The target is the sulfur carrier subunit of molybdopterin synthase from Euryarchaeota. The site is a largely hydrophobic patch of strands and loops, with charged side chains around its rim.

Target sequence: MKITIICYARFRDIFGEETPVDLPESASILDAVRNLASTAGSDAELLLNSEGLIQEYVMMVYQGTRILPAEAGSITLTDGETITLFPPVSGG

Starting minibinder, 69 residues: SSETRLKNLLLMVKIIVKEFKEDPSPSTRKELESLLSELRSMRETEPDLDKERFNKAIKIIEEVLRENQ

Backbone model:
């Protein structure tokens, strides 16, 4: 199953602008984000906390609606779908 | 593609502006500020896209932020 993850701002520069992710059937949004994070070394903590869950500050859109990071593990993907990730404004 | 990126960004703006108008919160304010920053950045880095699309979205965010301090 192939999913596209679209990243903006700092996430684009670190994780890629449009990144295809190959996943098992019945994979969740959380599985997709974990797969993306696995390619980023220490920068993975920008997406995932120490428990492997999506950081609460990540803005996520799926199927034209906002989803919360806490919901990501319960949403099953189908082939060809797109997930959008957007970080908060960084202090600085 | 640049068009796809702008369409998704504008969709996020629409969603978050609606949420902020219904319930202005510090966290939703920060989200709007992030979207505003990205719109301004993309407008400069994507000269082939129609600037009016960026300007409209920017104006909407600026207005709701001003109205809901």
């Amino acid at each position: 199953m192939k999913i596209t993850i679209i990243c903006y701002a700092r996430f684009r520069d670190i994780f890629g602008e449009e990144t295809p992710v190959d996943l098992p059937e019945s994979a969740s949004i959380l599985d997709a984000v974990r797969n993306l994070a696995s390619t980023a070394g220490s920068d993975a903590e920008l997406l995932l906390n120490s428990e492997g869950l999506i950081q609460e500050y990540v803005m996520m859109v799926y199927q034209g609606t906002r989803i919360l990071p806490a919901e990501a593990g319960s949403i099953t993907l189908t082939d060809g779908e797109t997930i959008t990730l957007f970080p908060p404004v960084s202090g600085g | 593609s640049s068009e796809t990126r702008l369409k998704n960004l504008l969709l996020m703006v629409k969603i978050i502006v609606k949420e902020f108008k219904e319930d202005p919160s510090p966290s939703t304010r920060k989200e709007l500020e992030s979207l505003l920053s990205e719109l301004r950045s993309m407008r400069e880095t994507e000269p082939d896209l129609d600037k009016e699309r960026f300007n409209k979205a920017i104006k909407i965010i600026e207005e709701v932020l001003r109205e809901n301090q």

The binder begins with two helices against this site. From helix 1, Leu9 and Met12 cover target Tyr8, Phe86, Met59 and Val61, while Arg5 and Glu19 pair with target Glu17 and Arg66. From helix 2, Glu31 and Glu38 pair with target Arg66 and Arg12. All structures and binding effects here are computed predictions, not measurements. Each variant makes its substitutions in the best design so far.

Q: Can you tell me whether Ile16Val/Glu31Tyr improves or worsens binding?

A: It worsens predicted binding, so the starting design stays. Binder Ile16 and Glu31 both meet target Arg66, one by packing and the other by a salt bridge. Trimming one and neutralizing the other may loosen that edge, but the variant's placement is too uncertain to tell.

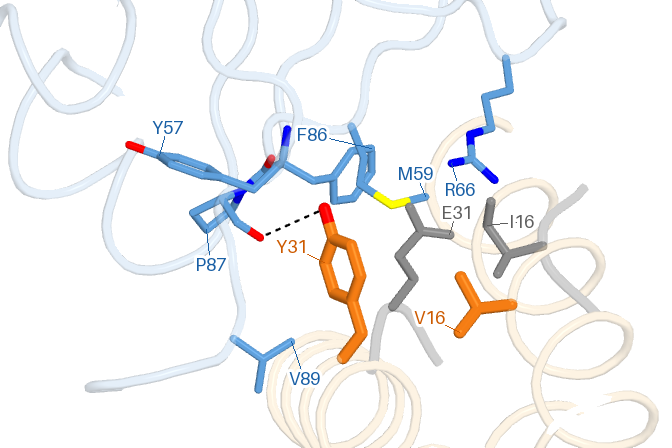
Ile16Val/Glu31Tyr near target Met59 and Arg66, with old side chains gray, new ones orange and target residues blue. Here and below, any dashes link polar atoms that lie close in one sampled model; the text counts only contacts that most of the models share.

Q: Which direction does affinity move with Asn8Arg/Met12Leu?

A: Upward, in the prediction, and both substitutions carry forward. On helix 1, Asn8 only grazes the target, whereas Arg8 rests against target Ile6. Binder Leu12 keeps methionine's contacts with target Met59 and Val61 and adds Phe86. Fuller packing from either or both probably outweighs a lost hydrogen bond to target Glu18.

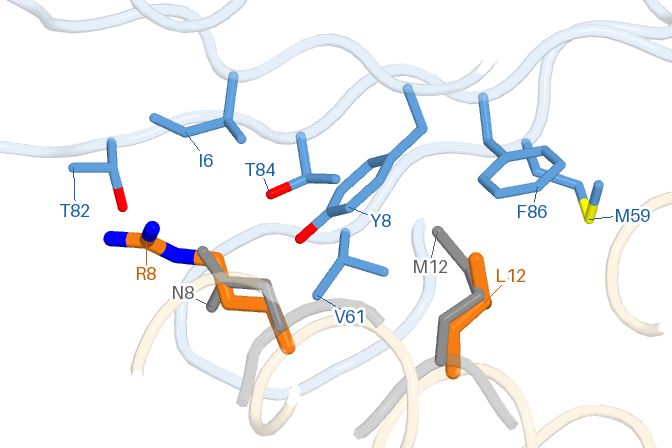
Asn8Arg/Met12Leu with target Ile6, Met59, Val61 and Phe86.

Q: Before I put Lys30Gly/Ser34Gly on the order sheet, does it hurt binding?

A: No, it is predicted to help, and both glycines stay in helix 2. The contacts do not readily explain why. Position 30 still just brushes target Val89, and position 34 gives up its packing and hydrogen bond there. The helices may settle differently, since binder Glu38 gains a hydrogen bond to the backbone of target Ala9.

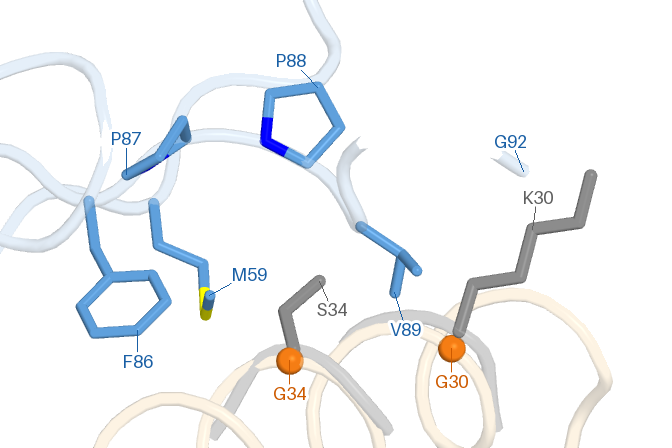
Lys30Gly/Ser34Gly beside target Pro88 and Val89.

Q: Does Leu35Met/Ser41Asp improve or worsen binding?

A: It worsens predicted binding greatly and is dropped. On helix 2, Met35 reaches target Met59 as well as Phe86, and Asp41 adds a salt bridge to target Arg12. However, binder Leu9 and Leu12 lose their hold on target Phe86. Perhaps the longer methionine disturbs the packing around that ring.

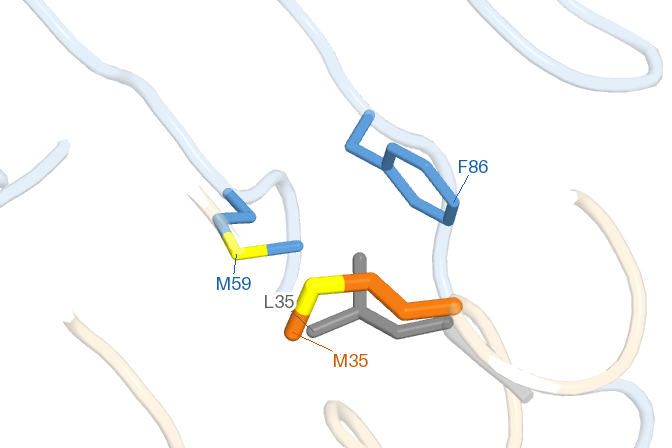
Leu35Met with target Met59 and Phe86.

Q: Which way does affinity go with Arg5His/Arg8Leu/Met42Phe?

A: Sharply downward in the model, with no reliable bound arrangement. Binder Arg5 hydrogen-bonds to the backbone of target Cys7 and Glu17, and the two arginines pair with target Glu17 and Glu18. Histidine and leucine probably cannot replace that reach and charge. Phe42 also puts a rigid ring where methionine meets target Tyr8.

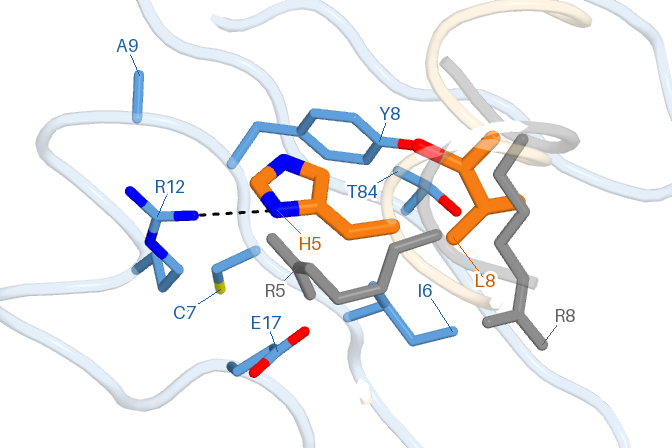
Arg5His/Arg8Leu near target Ile6, Tyr8 and Glu17.

Q: Before I order Arg5Glu/Glu19Ser, does it hurt binding?

A: Yes, predicted binding suffers badly, and the binder has no convincing placement. Salt bridges at both ends of helix 1 are at stake: Glu5 would face the like charge of target Glu17, and Ser19 has no charge to offer target Arg66.

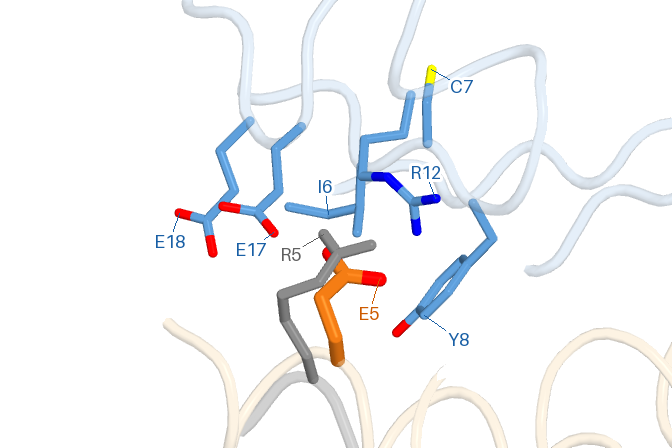
Arg5Glu laid onto the earlier design's pose, near target Glu17 and Glu18.

Q: Is binding better or worse with Arg5Met/Pro26Lys/Glu31Asp?

A: Much worse, by prediction. Binder Asp31 keeps the salt bridge to target Arg66, and the backbone of Lys26 gains a hydrogen bond to it. Met5 still lies against target Tyr8 and Glu17 but lacks arginine's salt bridge and side-chain hydrogen bonds, which suggests that packing alone is insufficient there.

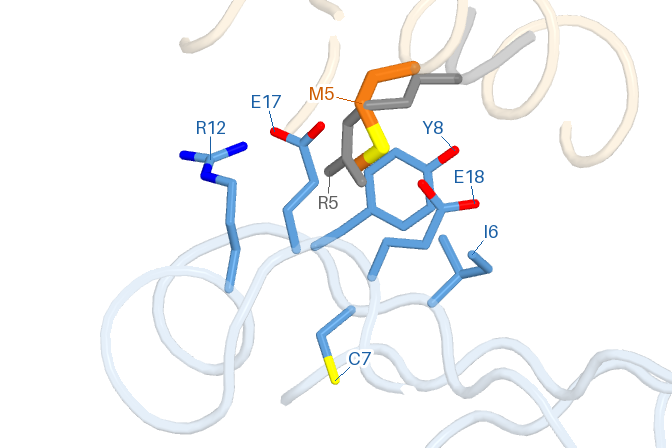
Arg5Met with target Ile6, Cys7, Tyr8 and Glu17.

Q: Where does affinity move with Arg8Val/Leu11Val/Glu33Gln?

A: Far downward, as computed, and the complex becomes uncertain. Binder Arg8 contacts target Ile6 and Glu18, Leu11 covers target Gly64, and Glu33 hardly participates. The valines are plausible culprits, being shorter and, with their beta branches, less comfortable in a helix.

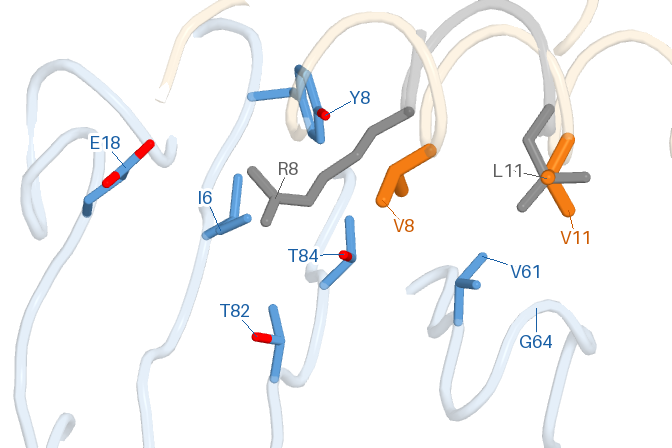
Arg8Val/Leu11Val near target Ile6, Glu18 and Gly64.

Q: If Arg5Gly/Leu11Phe/Glu38Tyr goes on the order sheet, does binding suffer?

A: Yes, severely in the prediction, which yields no dependable complex. Binder Glu38 pairs with target Arg12 and hydrogen-bonds to the backbone of target Ala9, a role that bulky, neutral tyrosine seems unlikely to fill. Losing Arg5 and enlarging Leu11 could also contribute.

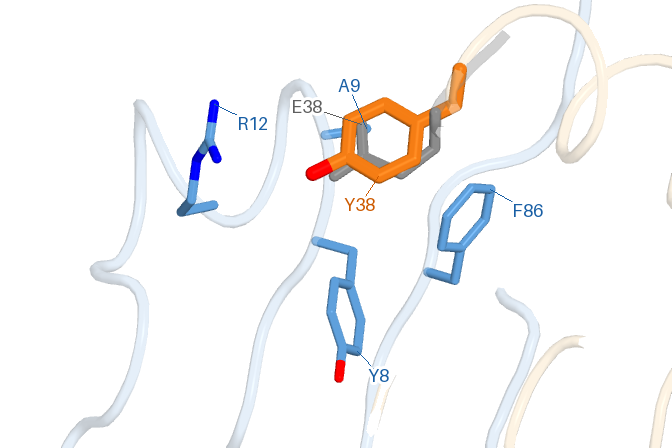
Glu38Tyr with target Tyr8, Ala9, Arg12 and Phe86.

Q: Can you tell me whether Ile16Ala/Glu31Tyr/Glu46Arg improves or worsens binding?

A: It improves predicted binding, and all three substitutions carry forward. Binder Tyr31 trades the salt bridge with target Arg66 for a hydrogen bond, lies against target Tyr57, Met59, Pro87 and Pro88, and bonds to the Tyr57 backbone. Ala16 largely withdraws from the interface, while Arg46, in a binder loop, gains a salt bridge with target Glu17.

Recall that Tyr31 fares worse alongside Val16. Alanine may leave the ring more room, but Arg46 and the intervening substitutions could also explain the difference.

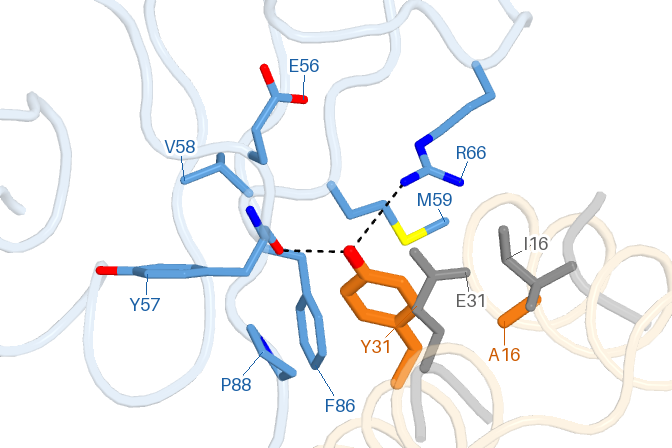
Ile16Ala/Glu31Tyr among target Tyr57, Met59, Arg66 and Pro88.

Q: Which direction does affinity take with Arg5Phe/Ile15Phe?

A: Steeply downward in the model, with no trustworthy placement. Phenylalanine cannot reproduce the polar side-chain bonds of binder Arg5. At position 15, a ring may also crowd target Met59 and Val61, where isoleucine fits.

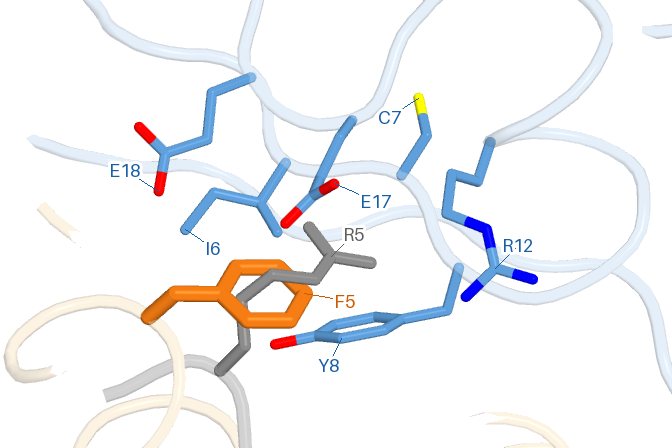
Arg5Phe near target Cys7, Tyr8 and Glu17.

Q: Before I order Arg5Gln/Gly30Lys, tell me: does it hurt binding?

A: Yes, predicted binding suffers greatly. Binder position 30 keeps its backbone hydrogen bond with target Val89. Gln5 hydrogen-bonds to target Glu17 but loses the salt bridge and the bonds to the backbone of target Cys7 and Glu17. Polarity alone seems a poor substitute for arginine, although Lys30 may share the blame.

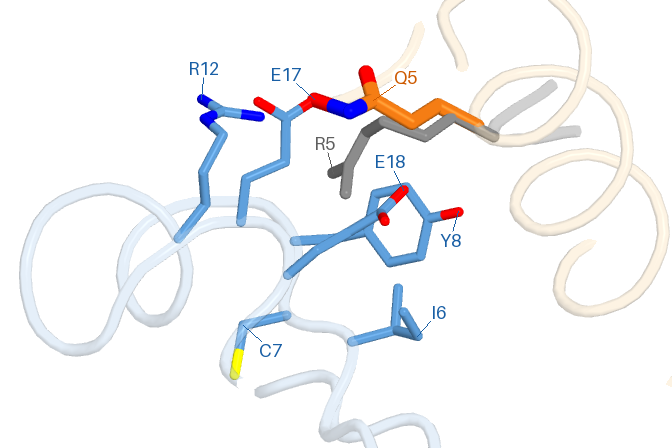
Arg5Gln with target Cys7, Tyr8 and Glu17.

Q: Does Arg8Val/Leu12Tyr/Tyr31Leu strengthen or weaken binding?

A: It weakens predicted binding drastically, leaving the binder's position unresolved. Binder Leu12 sits among target Tyr8, Met59, Val61, Thr84 and Phe86, where tyrosine is probably too large and polar. Leu31 cannot make tyrosine's side-chain hydrogen bonds, and Val8 may fall short of target Ile6.

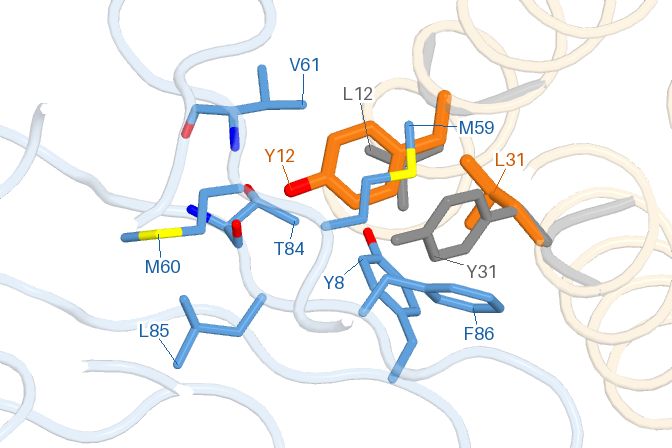
Leu12Tyr/Tyr31Leu laid onto the earlier design's pose, near target Met59, Val61 and Phe86.

Q: Which way does affinity move with Pro26Lys/Ser27Leu/Ser41Asp?

A: Upward, as modelled, making this the best design so far. None of the three old helix 2 residues holds a steady target contact. Now Leu27 covers target Tyr57 and Pro88, and Asp41 pairs with target Arg12, while Lys26 stays free. The gain plausibly comes from extending the interface at both ends of the helix. It also suggests that Met35 is the likelier problem in Leu35Met/Ser41Asp.

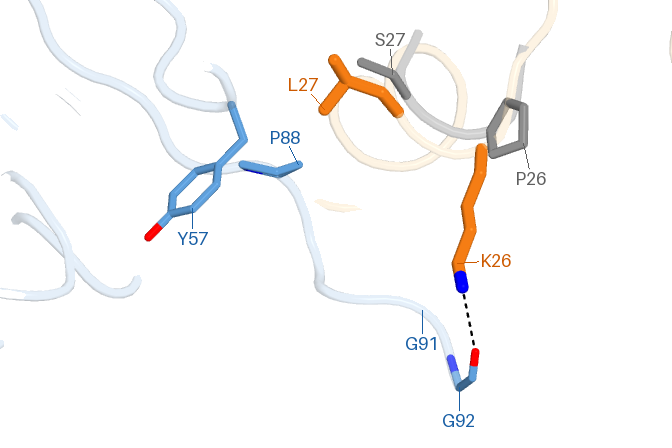
Pro26Lys/Ser27Leu beside target Tyr57 and Pro88.

Q: Would ordering Leu11Ile/Ile15Val/Glu19Leu cost me any binding?

A: Yes, binding is expected to suffer, and the variant is dropped. Binder Leu19 still touches target Arg66 but cannot form the salt bridge, and Ile11 nearly loses target Gly64. Val15 adds a contact with target Met59, apparently too little to compensate.

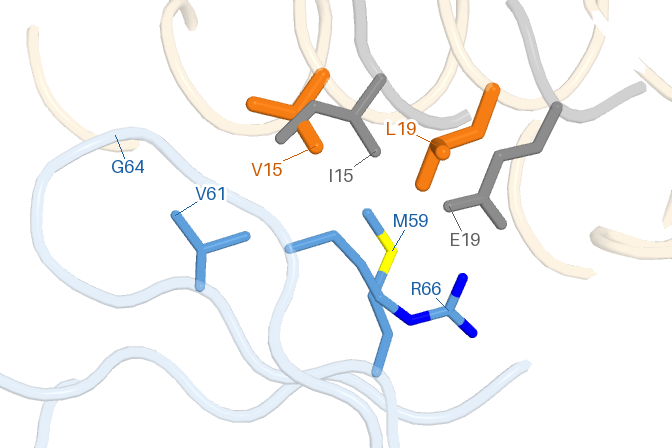
Ile15Val/Glu19Leu with target Met59, Val61 and Arg66.

Q: Does Leu27His/Glu33Gln improve or worsen binding?

A: It worsens predicted binding. Binder His27 keeps target Tyr57 but loses Pro88, while Gln33 settles against target Val89. Leucine probably suits that nonpolar surface better than the more polar histidine does.

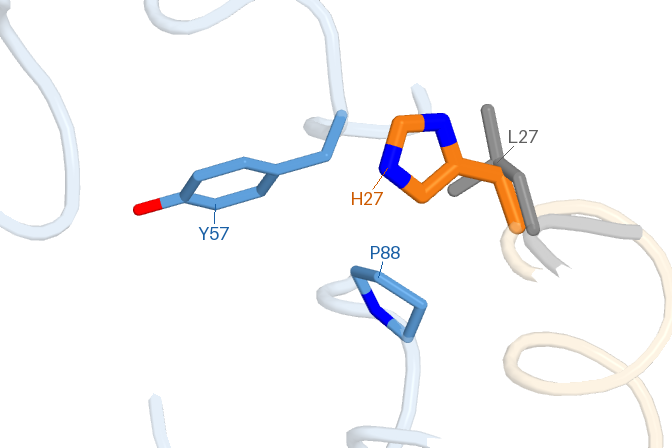
Leu27His beside target Tyr57 and Pro88.

The best design overall is the one completed by Pro26Lys/Ser27Leu/Ser41Asp, which also carries Asn8Arg/Met12Leu, Lys30Gly/Ser34Gly and Ile16Ala/Glu31Tyr/Glu46Arg. It is predicted to bind far better than the start, with a confidently modelled interface.

Its sequence: SSETRLKRLLLLVKIAVKEFKEDPSKLTRGYLEGLLSELRDMRETRPDLDKERFNKAIKIIEEVLRENQ

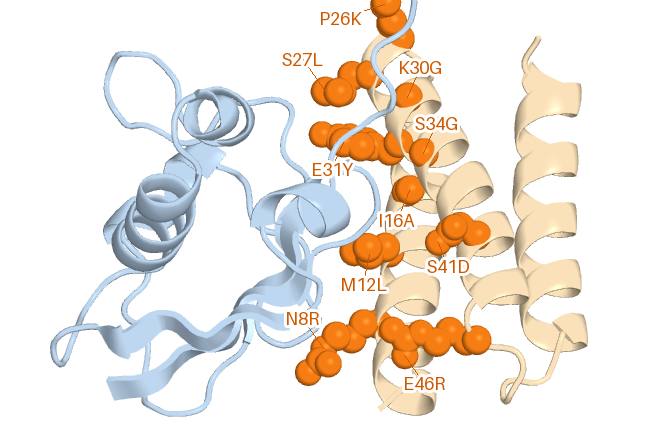
The final complex, with the target pale blue, the binder pale orange and side chains that differ from the start as orange spheres.

So what does this target want? Because the substitutions come in groups, each position's role is an inference. In the middle, the predictions favor moderately sized aliphatic side chains: binder Leu9, Leu12, Ile15 and Leu35 over target Tyr8, Val61 and Phe86, with Leu11 against target Gly64. Beside these, they favor binder Tyr31 and Leu27 on target Tyr57 and Pro88, accompanied by small residues at binder positions 16, 30 and 34.

At the rim, they favor complementary charges: binder Arg5 and Arg46 for target Glu17, Glu38 and Asp41 for target Arg12, and Glu19 for target Arg66. The case for Arg5 is the most consistent, since every variant replacing it is predicted to bind far worse. The predictions also argue against neutralizing binder positions 19 or 38, shortening Arg8, lengthening Leu35, or putting aromatic rings at positions 11, 12 and 15.